# Mutating an antibody Fv against a Flavobacteriia carboxypeptidase regulatory-like domain

The binder covers a surface made mostly of beta strands, where aromatic and aliphatic side chains lie among acidic and basic ones, with loops at the margins. This surface belongs to a carboxypeptidase regulatory-like domain-containing protein from Flavobacteriia bacterium 40-80. All structures and outcomes here are predictions, and real binding may differ.

Target sequence: MKSSNKYILFVLVFVVAFFTGCKPKKDTVAKIYVYNNTNKVIPECRVVLWGKASPDGKGQENVVIYETAYTNSAGEAVFYFSELYQKGMAGVAILNIEAKKGNYNGSGIIKVEEEITNEATVYIAP

Starting Fv: VH: EVQLVESGGGVVQPGRSLRLSCAASGFALLLYPMHWVRQAPGKGPEWVAVIQLSSSNKHSADSVKGRFTISRDNSFNTLYLQMNSLGPEDTAVYYCAREKLWIGPSPFDFVLDFWGQGTLVTVSS VL: QSVLTQPPSVSGAPGQRVTISCTGSSSNIDDLDDVHWYQQLPGRAPKLLIFDDDKRPSGVPDRFSGSKSGTSASLAITGLQTEDEAYYYCQSDGGSGNPAVFGGGTKVTVL

Numbering runs sequentially along each chain rather than following an antibody scheme. Binder residues are labelled heavy or light, and unlabelled residues are the target's. Each mutant is compared with the parent, the best design up to that point.

## Heavy N57Q

Heavy N57, in CDR-H2, hydrogen-bonds to E67. Lengthening it to glutamine is computed to be unfavorable, so the starting design remains the parent. The mutant cannot be placed reliably on the target, which leaves no contacts to explain the result.

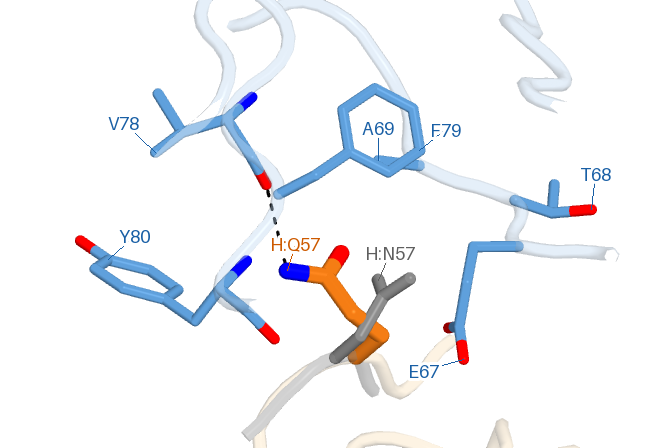
Heavy N57Q near E67, T68 and Y80, with the old side chain gray, the new one orange and target residues blue. Here and below, any dashes link polar atoms that lie close in one sampled model; only those that persist from model to model count as bonds in the text.

## Light L32W

Light L32, in CDR-L1, only grazes N105. Tryptophan is predicted to be tolerated, with no real gain, and the parent stays. The ring finds no lasting contact, probably because this position is peripheral.

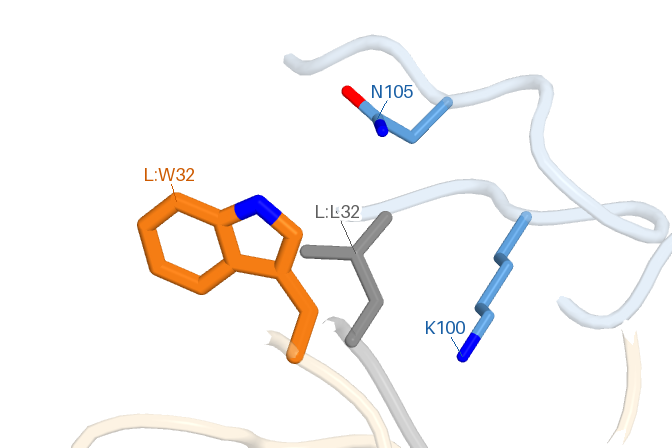
Light L32W with K100 and N105.

## Heavy S56R

Heavy S56, in CDR-H2, rests against Y80. With arginine here the modelled interface improves, and this mutant becomes the parent. Heavy R56 keeps the Y80 contact and adds a salt bridge to D27. Its long stem likely lets it lie along the ring while delivering a positive charge to the acidic loop residue.

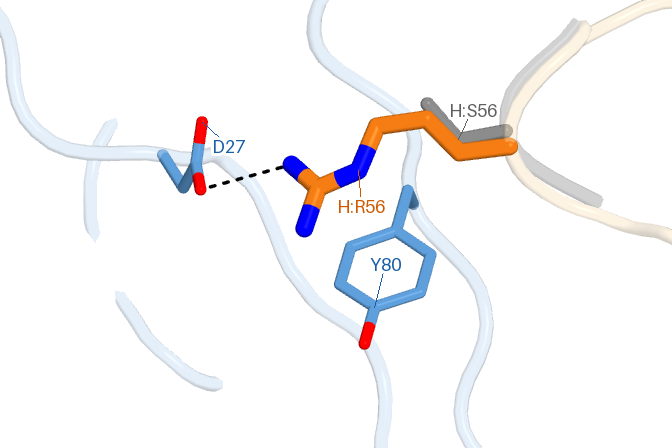
Heavy S56R with D27 and Y80.

## Light S96R

Light S96, in CDR-L3, brushes E44 and K101. The mutation to arginine is predicted to be damaging and is dropped. The new side chain only skims E44, forming no salt bridge. A nearby opposite charge seems insufficient without the geometry to pair with it.

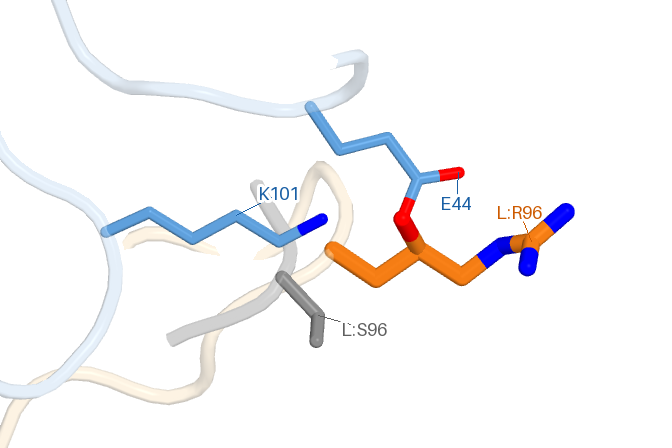
Light S96R with E44 and K101.

## Light P99M

Light P99, in CDR-L3, sits against Y70. Methionine leaves the modelled interface about as good as before, so proline stays. Light M99 touches T68 and Y70 and hydrogen-bonds to R46 through its backbone, while the heavy L30 backbone gains a bond to K87. These additions may be offset by the loss of proline's rigidity.

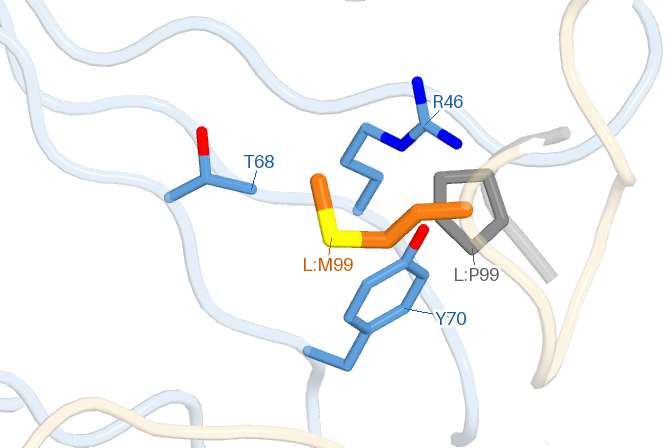
Light P99M with R46, T68 and Y70.

## Heavy L53Y

Heavy L53, in CDR-H2, makes a backbone hydrogen bond to E67. The modelled interface deteriorates with tyrosine, and the parent is unchanged. Heavy Y53 keeps that bond and adds packing against Y66 and E67, so the contacts alone do not account for the decline.

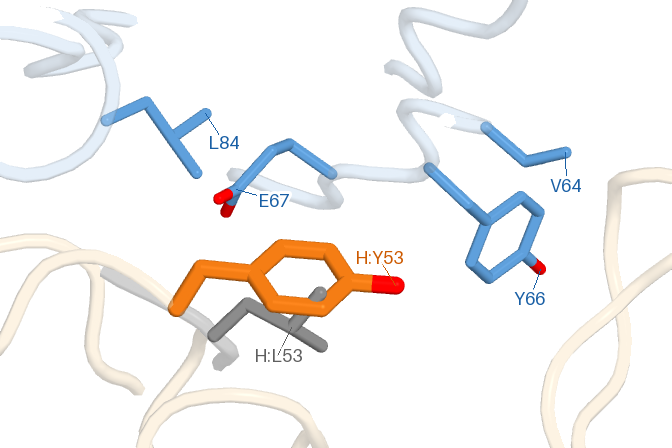
Heavy L53Y with V64, Y66, E67 and L84.

## Light D93E

Light D93, in CDR-L3, forms a salt bridge with K100. Glutamate, with the same charge on a longer stem, is computed to be unfavorable and is not kept. The bridge survives, and heavy I103 now touches Y66. Perhaps the shorter aspartate holds its charge in a better position.

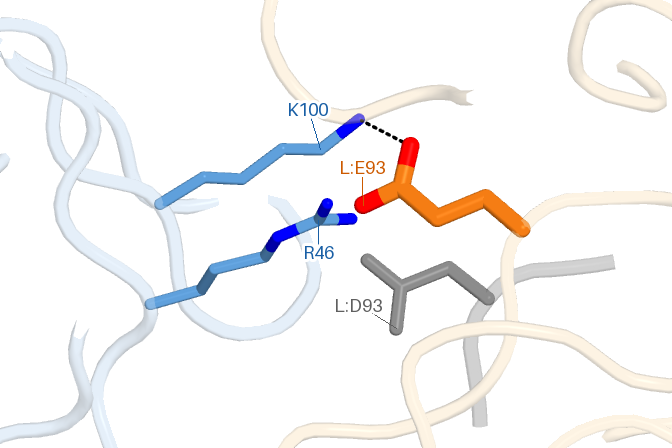
Light D93E with R46 and K100.

## Heavy S55N

The backbone of heavy S55, in CDR-H2, hydrogen-bonds to E83. Asparagine is predicted to be damaging, so serine remains. The bond disappears and heavy N55 hardly meets E83, suggesting that the larger side chain disturbs the loop's close approach.

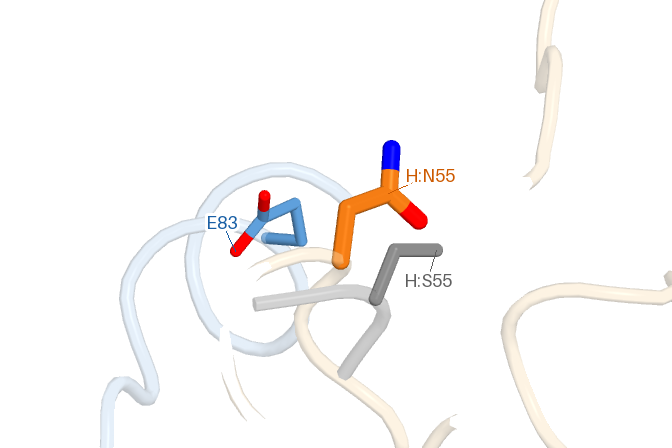
Heavy S55N with E83.

## Light D93K

Lysine reverses the charge of light D93, the salt-bridge partner of K100. The modelled interface deteriorates, and aspartate is retained. Light K93 puts a positive charge beside K100, a likely repulsion that a new contact between light S96 and Y70 does not make up for. With glutamate also faring worse, both charge and length appear to matter.

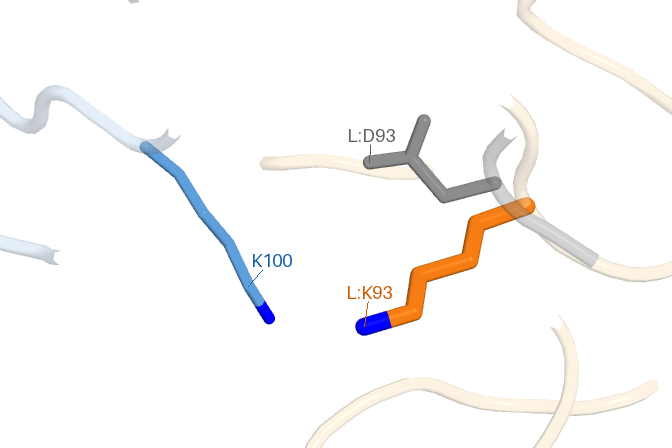
Light D93K with K100.

## Heavy F108E

Heavy F108, in CDR-H3, lies against R46, V48, E98, A99 and K100, and its backbone hydrogen-bonds to R46. Glutamate is computed to be strongly unfavorable and is discarded. Only a glancing contact with R46 remains. Despite the basic neighbors, this patch probably needs a broad nonpolar group to cover V48 and the stems of the charged side chains.

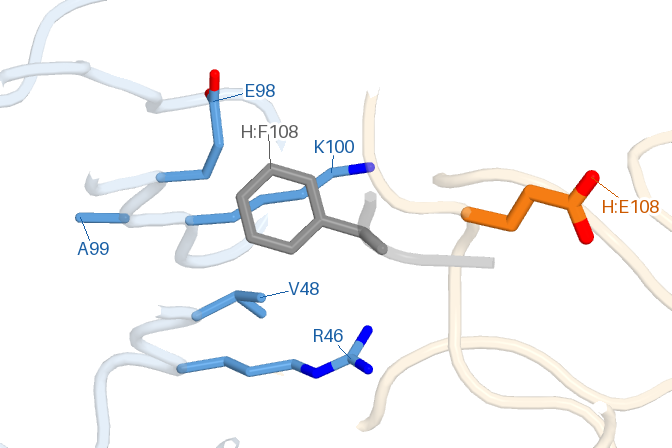
Heavy F108E with R46, V48, E98, A99 and K100.

## Heavy L53F

Phenylalanine replaces heavy L53, whose backbone bonds to E67. This mutation is predicted to be damaging, and leucine stays. The ring lies against Y66 and E67, but the hydrogen bond is gone. Tyrosine kept that bond and still fared worse, so aromatic bulk is the more plausible shared problem.

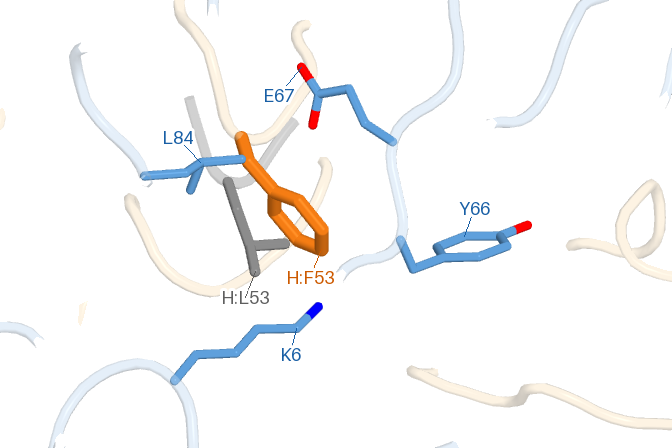
Heavy L53F with Y66, E67 and L84.

## Heavy R56E

Heavy R56 pairs with D27 and leans on Y80. Reversing its charge is computed to be unfavorable, so arginine is kept. Heavy E56 still touches Y80, but it loses the salt bridge and sits near the similarly charged E83. Serine, arginine and glutamate all contact Y80, which points to charge as what separates them.

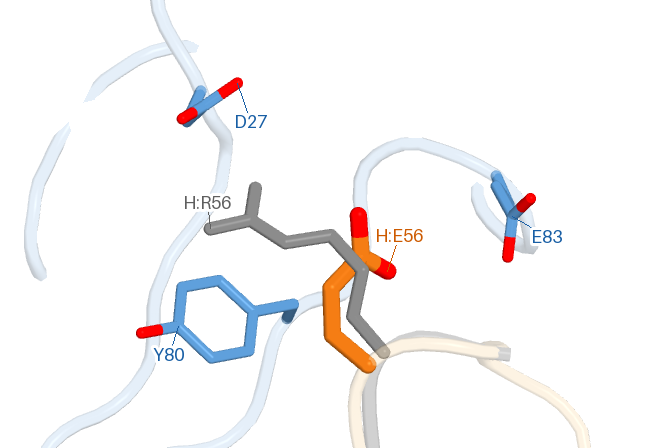
Heavy R56E with D27, Y80 and E83.

## Heavy L101P

Heavy L101, in CDR-H3, has no persistent contact with the target. Proline is predicted to be advantageous and joins heavy R56 in the new parent. It makes no persistent contact either, so any explanation is indirect. By restricting the backbone, it may steady the loop that presents heavy W102, P107 and F108.

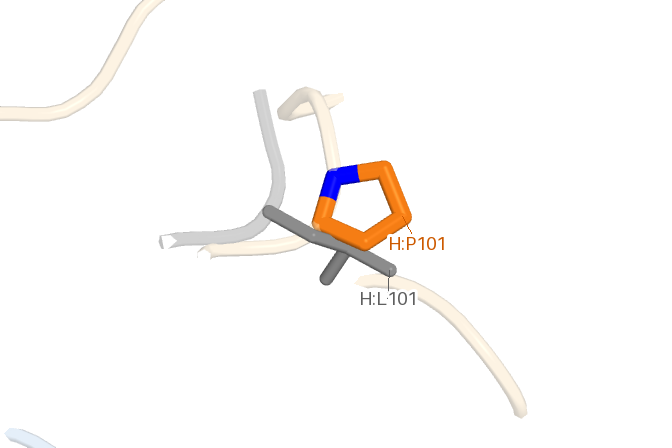
Heavy L101P, with no target residue close enough to be drawn.

## Heavy N57Q with heavy R56 and P101

In this parent, heavy N57 hydrogen-bonds to E67 and the Y80 backbone, and touches F79 and Y80. On mutation to glutamine the modelled interface improves, and the mutant takes over as parent.

Heavy Q57 bonds to the backbones of T68 and Y80 and stays against F79. Elsewhere, framework residue heavy K65 gains a salt bridge with E44, while heavy S54 loses its bond to the Y80 backbone and light P99 leaves Y70. The same mutation was unfavorable in the starting design, so its longer reach seems useful only in a suitable context. Whether heavy R56, heavy P101 or both supply that context is unresolved.

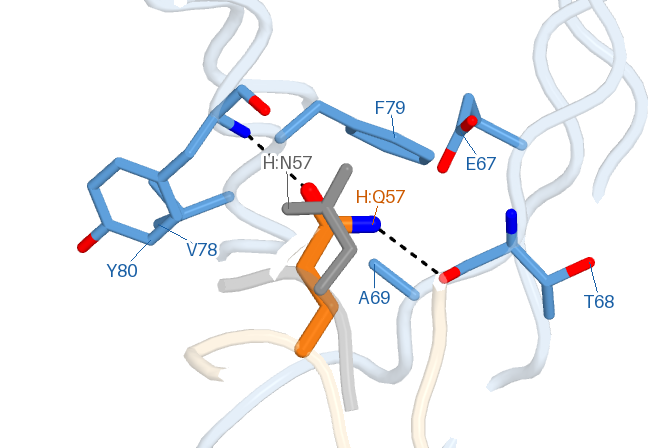
Heavy N57Q with E67, T68, F79 and Y80.

## Heavy F108S

Heavy F108 still covers the patch around V48 and bonds to R46 through its backbone. Serine is predicted to be severely damaging, and the parent stands.

The backbone bond survives, but the packing vanishes and the binder shifts. Heavy P33 meets Y66 and the heavy L53 and S54 backbones bond to E67, while heavy Q57 loses T68 and heavy D62 and K65 move away from E44. Serine and glutamate both forfeit the ring's packing, which suggests that it anchors the interface.

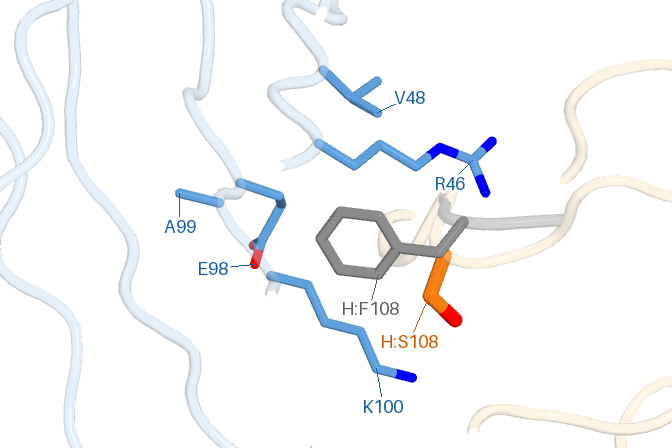
Heavy F108S with R46, V48, E98, A99 and K100.

## The resulting design

The best design carries heavy S56R, N57Q and L101P, with the light chain unchanged. It is predicted to be far better than the start, although confidence in its modelled interface is only moderate.

Best Fv: VH: EVQLVESGGGVVQPGRSLRLSCAASGFALLLYPMHWVRQAPGKGPEWVAVIQLSSRQKHSADSVKGRFTISRDNSFNTLYLQMNSLGPEDTAVYYCAREKPWIGPSPFDFVLDFWGQGTLVTVSS VL: QSVLTQPPSVSGAPGQRVTISCTGSSSNIDDLDDVHWYQQLPGRAPKLLIFDDDKRPSGVPDRFSGSKSGTSASLAITGLQTEDEAYYYCQSDGGSGNPAVFGGGTKVTVL

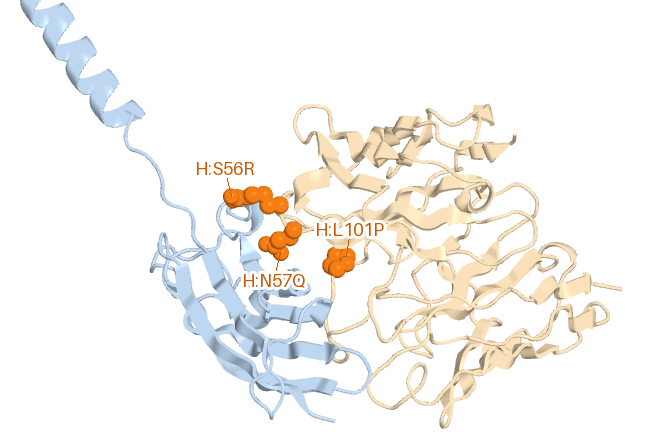
The whole complex, with the target pale blue, the binder pale orange and side chains that differ from the start as orange spheres.

## What this target wants from a binder

Above all, the predictions favor keeping phenylalanine at heavy 108, over V48 and its neighbors. Heavy P107 and W102 extend the nonpolar contact to W50 and Y66, though neither was varied. Proline is favored at heavy 101, possibly to shape this loop.

Charges are favored where they pair directly: arginine at heavy 56 for D27, and aspartate at light 93 for K100 and R46. Once heavy R56 and P101 are present, glutamine is preferred at heavy 57, where it reaches the backbones of T68 and Y80.

The predictions argue against small or acidic replacements at heavy 108, charge reversal at heavy 56 or light 93, and aromatic rings at heavy 53. They also disfavor glutamate at light 93, asparagine at heavy 55 and arginine at light 96. Extra contacts alone do not ensure a better predicted interface.